Designing a minibinder against an archaeal topoisomerase

The site on this archaeal topoisomerase poses a mixed chemical problem: a patch of nonpolar side chains lies beside a lysine-rich helix and a short loop. A binder must cover the patch while accommodating nearby positive charges and polar backbone, all of which give up water on contact. Every structure and outcome here is computed, and none has been tested experimentally.

Target sequence: MFEDWDEWIRSLKKDSKEKLILVEGKKDKKALTMLGIRPEAIITLKGKAMFKIVEEIVDYGKECIILFDLDKKGKELYAEISKLLRRFGIKVDNRYRNFLFKTKLRQIEGILHYLKTIEA

Starting binder, 63 residues: SEEEREIYREFMYNVLREYPPDEQLRWVNAMAEELKEDGEEEEIADLLRIYRQVREEARRRNQ

Co-folded model of the target and the binder:
């Protein structure tokens, strides 16, 4: 789908104008914002009940991109919330998450440092 | 850490240079609010300094 990180980042910036981006916590949000993603497009999971997050996303009515950590806990959260979102008619755009599995990045909060290491 | 702050400064500068002027201010305000919620006051100062630098560079190109 995406050929490289430049395409991934450029596309994410464009899609953030019309799609919501769900991340686990504030550090993930900060990292994406530092890539140039509008903070207004980013919703954090931490500190909120799962049902409250789903309710908020449903009220926006936008397609959702989910960028949780790719460890066991993050995969379980993804499965749970994507099932709920789809039940309420929200499309989940998996393209961005699927690209991450092809890389060594496992936590969004580390994306800036990761990108610097592969640039060198 | 200082290494992380240098990385953040580099990305802030690159991002701002890519935005048109009206979107630069919008992004700066939004990023400052995010940093304030995290208590990152030194990073806010870096952000504002970098914004002024980008704006000054743009003025010089138009002279």
């Amino acid at each position: 789908m995406f050929e490289d990180w430049d395409e991934w980042i450029r596309s994410l910036k464009k899609d953030s104008k019309e799609k919501l981006i769900l991340v686990e916590g504030k550090k993930d949000k900060k990292a994406l914002t530092m890539l140039g993603i509008r903070p207004e497009a980013i919703i954090t999971l931490k500190g909120k009940a799962m049902f409250k997050i789903v309710e908020e996303i449903v009220d926006y009515g936008k397609e959702c991109i989910i960028l949780f950590d790719l460890d066991k806990k993050g995969k379980e959260l993804y499965a749970e919330i994507s099932k709920l979102l789809r039940r309420f008619g929200i499309k989940v755009d998996n393209r961005y998450r699927n690209f991450l599995f092809k890389t060594k990045l496992r936590q969004i909060e580390g994306i800036l440092h990761y990108l610097k290491t592969i640039e060198a | 850490s200082e290494e992380e702050r240098e990385i953040y400064r580099e990305f802030m500068y690159n991002v701002l240079r890519e935005y048109p002027p009206d979107e630069q201010l919008r992004w700066v305000n939004a990023m400052a609010e995010e940093l304030k919620e995290d208590g990152e006051e030194e990073e806010i100062a870096d952000l504002l300094r970098i914004y002024r630098q980008v704006r000054e560079e743009a003025r010089r190109r138009n002279q």

The binder meets the site mainly through its first two helices. Each trial edits the template, meaning the best design so far, and is judged against it.

(1) Val15Ser replaces a first-helix valine that rests against the target's Leu35 and Gly36. The edit is predicted to impair binding, and no reliable pose emerges. Losing nonpolar contact may be costly in this template, though without a pose the cause is uncertain.

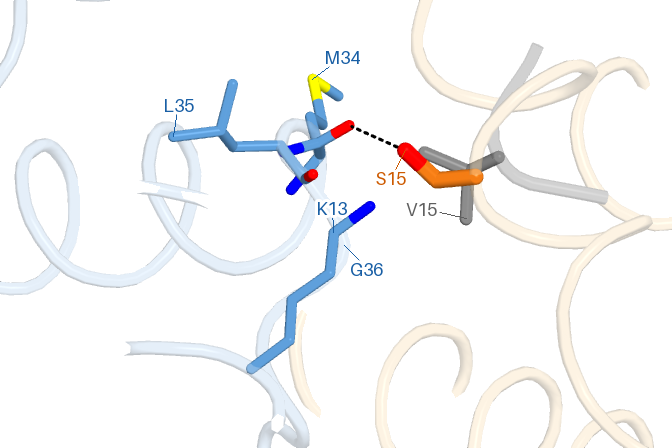
Val15Ser near target Lys13, Met34, Leu35 and Gly36, with the old side chain gray, the new one orange and target residues blue. Only one of the repeated predictions is pictured each time, with dashes for its possible hydrogen bonds; the text goes by what most predictions agree on, which may be fewer bonds.

(2) Phe11Trp enlarges a first-helix ring that lies against target Leu35, Leu112 and Lys116. Predicted affinity falls, and the binder cannot be placed with confidence. The indole may be too bulky for the space between the leucines.

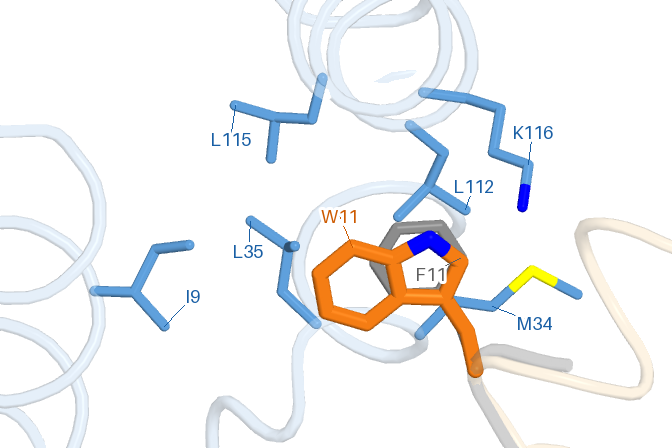
Phe11Trp with target Leu35, Leu112, Leu115 and Lys116.

(3) Leu35Pro alters a second-helix residue that touches target Lys30. The predicted effect is negative, with no dependable pose. Proline lacks a backbone amide hydrogen and probably distorts the helix.

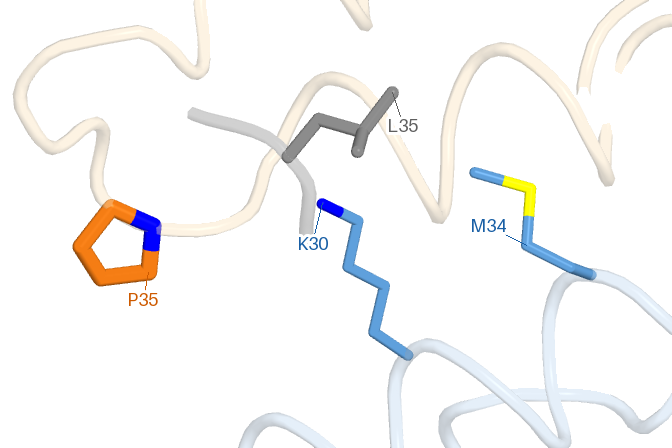
Leu35Pro, overlaid on the template's pose, with target Lys30 and Met34.

(4) Met31Leu changes a second-helix side chain lying on target Thr33 and Met34. The edit is predicted to be tolerated, without gain, so the template stands. Leucine keeps both neighbours, suggesting that a medium-sized nonpolar group suffices here.

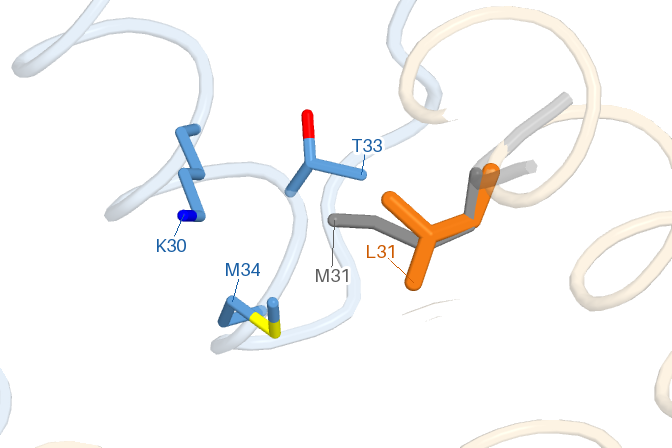
Met31Leu with target Lys30, Thr33 and Met34.

(5) Ala30Lys puts a long, charged side chain where a second-helix methyl group meets target Pro39. The variant is expected to be a weaker binder. It has no trustworthy pose, but lysine plausibly fits poorly into a close nonpolar contact on a positively charged target surface.

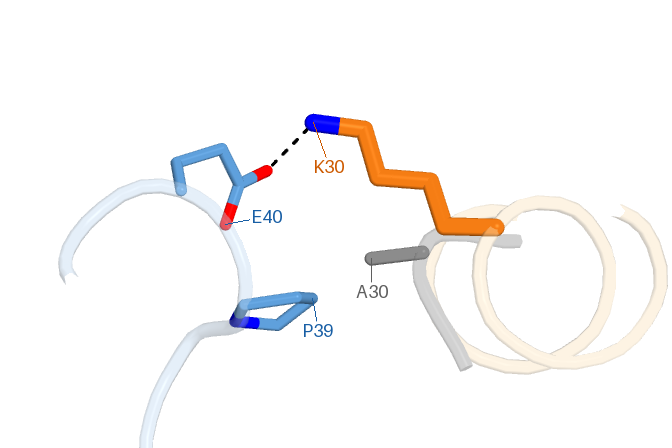
Ala30Lys with target Pro39 and Glu40.

(6) Tyr8His shrinks a first-helix ring that spans target Lys30, Met34 and Leu112. Predicted affinity rises sharply, and this variant becomes the template. His8 touches only Met34, while the binder's Trp27 gains contact with that methionine and its Asp38 forms a salt bridge with target Lys30. The smaller ring may let the second helix settle more favorably.

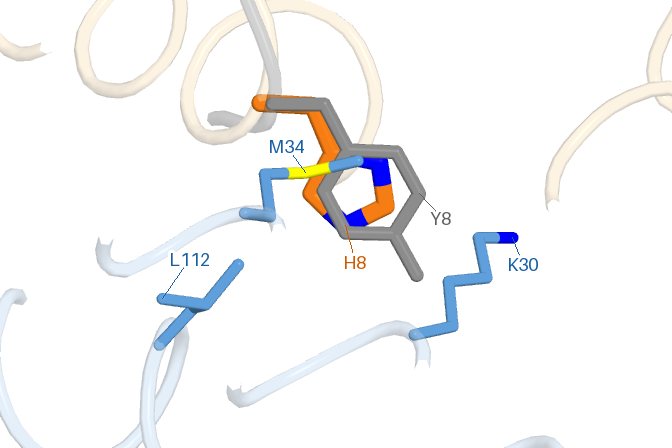
Tyr8His with target Lys30, Met34 and Leu112.

(7) Leu35Tyr introduces an aromatic ring where the binder's leucine now only grazes target Lys30 and Met34. The edit is predicted to be damaging. Tyr35 lies against Lys30, but the binder's His8 and Met31 both lose contact with target Met34. The added bulk seems to displace useful packing.

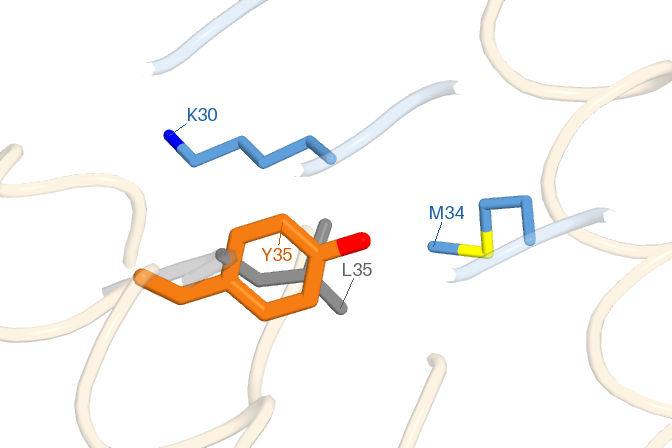
Leu35Tyr with target Lys30 and Met34.

(8) Ala30Ser adds a hydroxyl to the side chain facing target Pro39. Predicted affinity falls. Serine still touches the proline, but the binder's Trp27 slips off target Met34. As with lysine, a polar group probably suits this contact less well than a methyl.

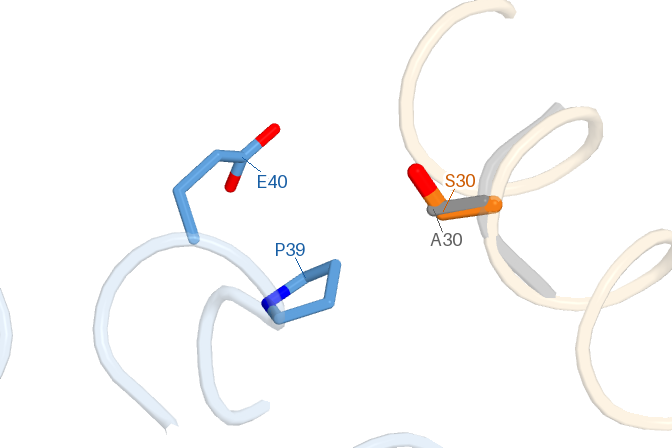
Ala30Ser with target Pro39 and Glu40.

(9) Phe11Thr removes the ring that sits among target Leu35, Leu112, Leu115 and Lys116. This is predicted to impair binding. The binder adopts a different pose, with Thr11 hydrogen-bonded to target Arg97 and touching Phe101. Taken with the tryptophan result, this suggests that the original patch needs a nonpolar group about the size of phenylalanine.

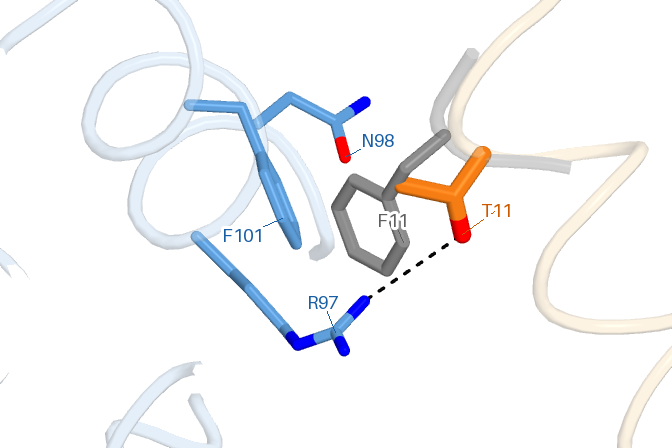
Phe11Thr, with the template overlaid on the variant, beside target Arg97, Asn98 and Phe101.

(10) Glu34Asp shortens a second-helix side chain that lies along target Lys29 and forms a salt bridge with it. The predicted effect is negative. Aspartate scarcely reaches Lys29, and the bridge between binder Asp38 and target Lys30 also disappears. The charge is unchanged, so reach is the likely problem, perhaps along with aspartate's lower helix propensity.

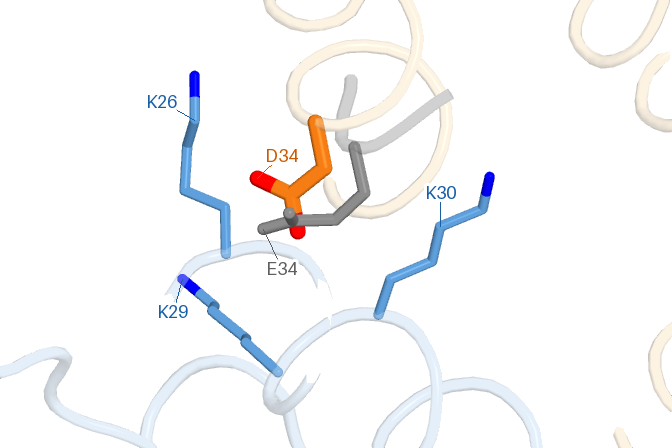
Glu34Asp with target Lys26, Lys29 and Lys30.

(11) Glu18Ala removes a first-helix carboxylate paired with target Lys13. The variant is expected to be a weaker binder. Alanine makes no lasting contact with the target, so the lost salt bridge probably helped to secure this end of the helix.

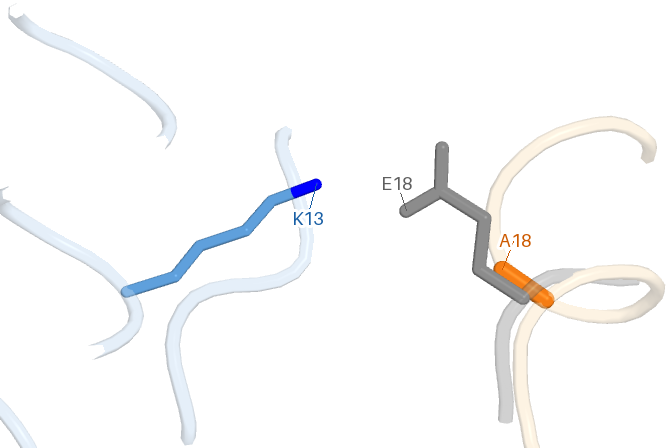
Glu18Ala with target Lys13.

(12) Glu40Asp shortens a binder loop residue that only brushes target Lys30. Predicted affinity is essentially unchanged, and the template is retained. Asp40 forms a salt bridge with Lys30, while binder Trp27 loses target Met34. These changes may cancel, or the lysine, already paired with binder Asp38, may gain little from another partner.

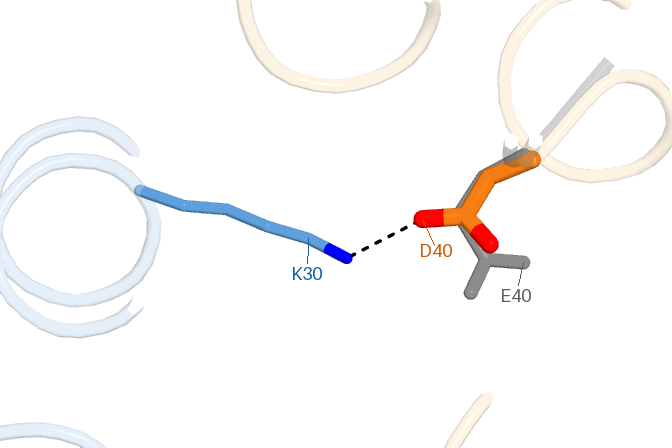
Glu40Asp with target Lys30.

(13) Val15Ser is now applied to the His8 template, where valine still rests against target Leu35 and Gly36. The edit is predicted to be highly advantageous and is carried forward. Ser15 hydrogen-bonds to the backbone of target Met34, Leu35 and Gly36, probably capping the helix where it turns into the loop. The binder's Glu34 also trades its salt bridge with target Lys29 for a hydrogen bond to Thr33. Only position 8 distinguishes this variant from that of trial 1, so histidine may permit a seating in which the hydroxyl finds its partners.

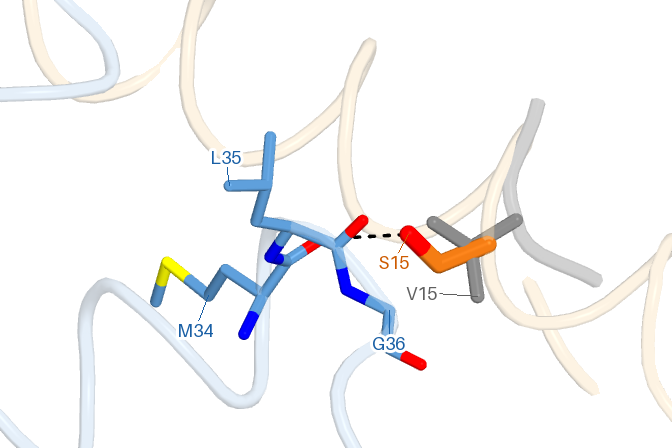
Val15Ser with target Met34, Leu35 and Gly36.

(14) Glu34Met removes the charge from a side chain that touches target Lys29 and hydrogen-bonds to Thr33. The edit is predicted to be neutral and is not adopted. Methionine lies along target Lys29, Lys30 and Thr33, so its packing may compensate for the lost hydrogen bond. Set beside aspartate, it suggests that length matters more here than negative charge.

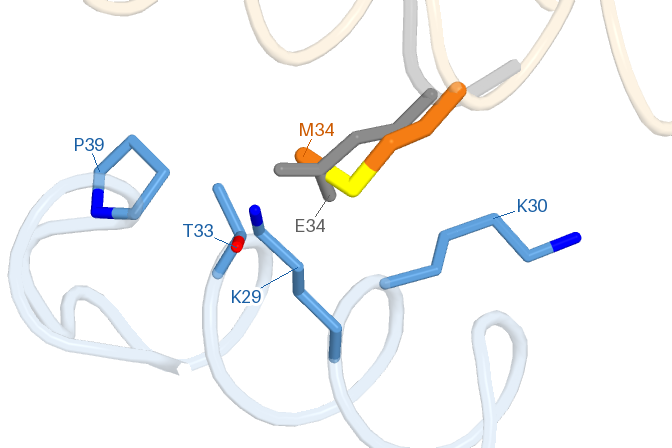
Glu34Met with target Lys29, Lys30, Thr33 and Pro39.

(15) Leu35Phe places a ring where the binder's leucine lightly touches target Lys30 and Met34. Predicted affinity falls steeply. Phe35 presses against both, but binder Glu34 loses target Thr33, and binder Asp38 loses its bridge to target Lys27. As with tyrosine, closer contact here appears to come at the expense of neighbouring interactions.

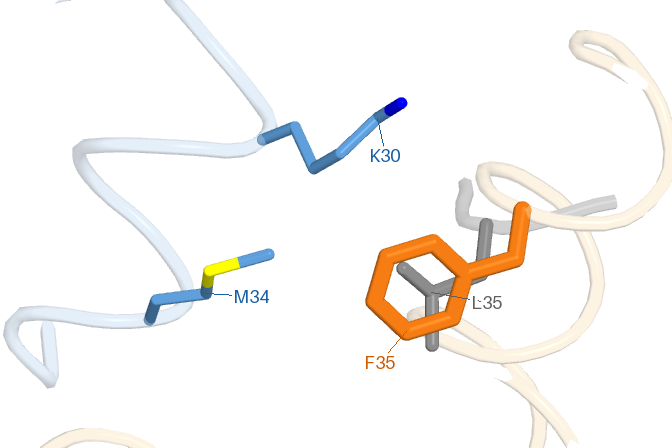
Leu35Phe with target Lys30 and Met34.

(16) Glu37Ile replaces a second-helix carboxylate that forms a salt bridge with target Lys26. The predicted effect is strongly negative. Isoleucine touches the lysine but cannot balance its charge, and the links from binder Glu34 to target Thr33 and from binder Asp38 to target Lys27 are lost too. The bridge probably helps to position this end of the helix.

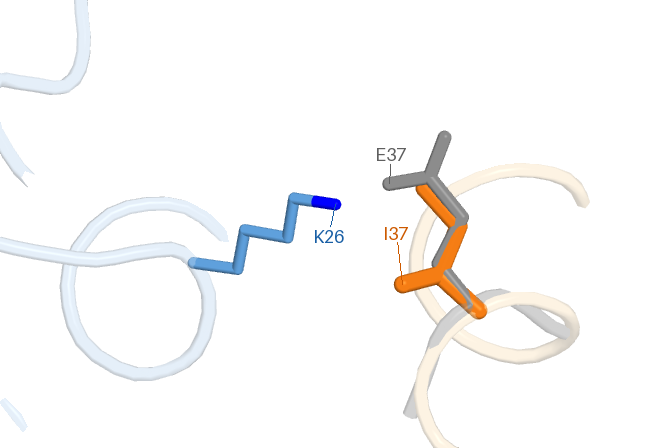
Glu37Ile with target Lys26.

(17) Glu34Lys reverses the charge of the residue lying against target Lys29 and Thr33. The variant is expected to be a much weaker binder. It moves to another pose, with Lys34 against target Arg87 and Phe88. Since uncharged methionine is tolerated, repulsion from the target's lysines is a likelier cause than loss of the carboxylate.

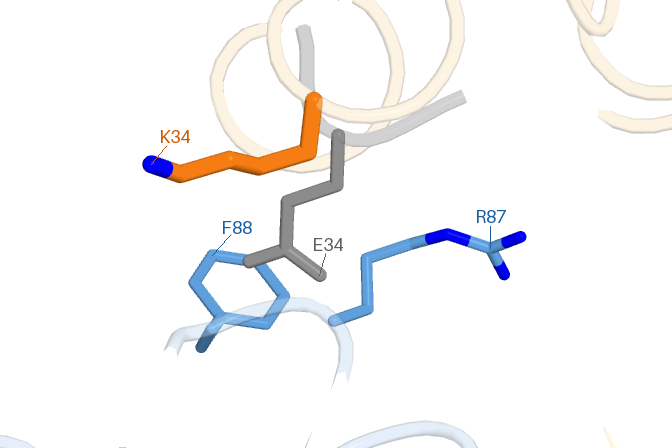
Glu34Lys, with the template overlaid on the variant, beside target Arg87 and Phe88.

The best design overall is that of trial 13, Tyr8His + Val15Ser. Its interface is modelled with confidence, and it is predicted to bind far better than the starting design.

Final binder: SEEEREIHREFMYNSLREYPPDEQLRWVNAMAEELKEDGEEEEIADLLRIYRQVREEARRRNQ

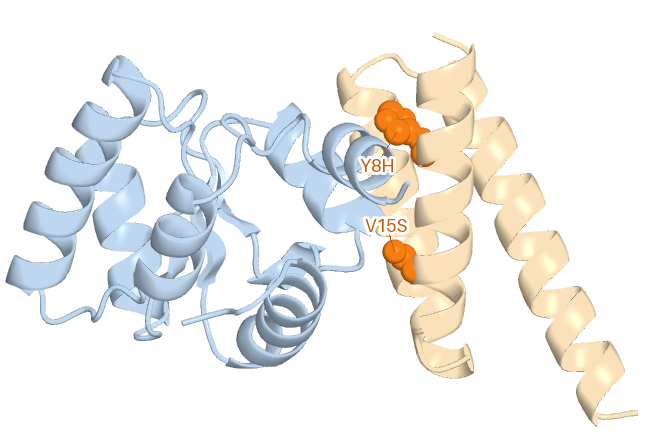
The final complex, with the target pale blue, the binder pale orange and the side chains that differ from the start as orange spheres.

The predictions favor a closely fitted nonpolar centre. Binder position 11 prefers phenylalanine against target Leu35, Leu112, Leu115 and Lys116, position 31 accepts methionine or leucine against target Thr33 and Met34, and position 30 prefers alanine against target Pro39. Histidine is favored over tyrosine at binder position 8. With that histidine present, serine at position 15 is favored for its bonds to the target backbone from Met34 to Gly36.

Around this centre, the predictions favor acidic side chains that reach the target's lysines. Binder Glu18 pairs with Lys13 and Glu37 with Lys26, while Asp38, itself never edited, pairs with Lys27 and Lys30. Binder position 34 calls for a long side chain without positive charge, such as glutamate or methionine, and position 40 takes glutamate or aspartate. The choices to avoid on the binder are tryptophan or threonine at 11, lysine or serine at 30, aspartate or lysine at 34, proline or an aromatic ring at 35, and loss of the carboxylate at 18 or 37.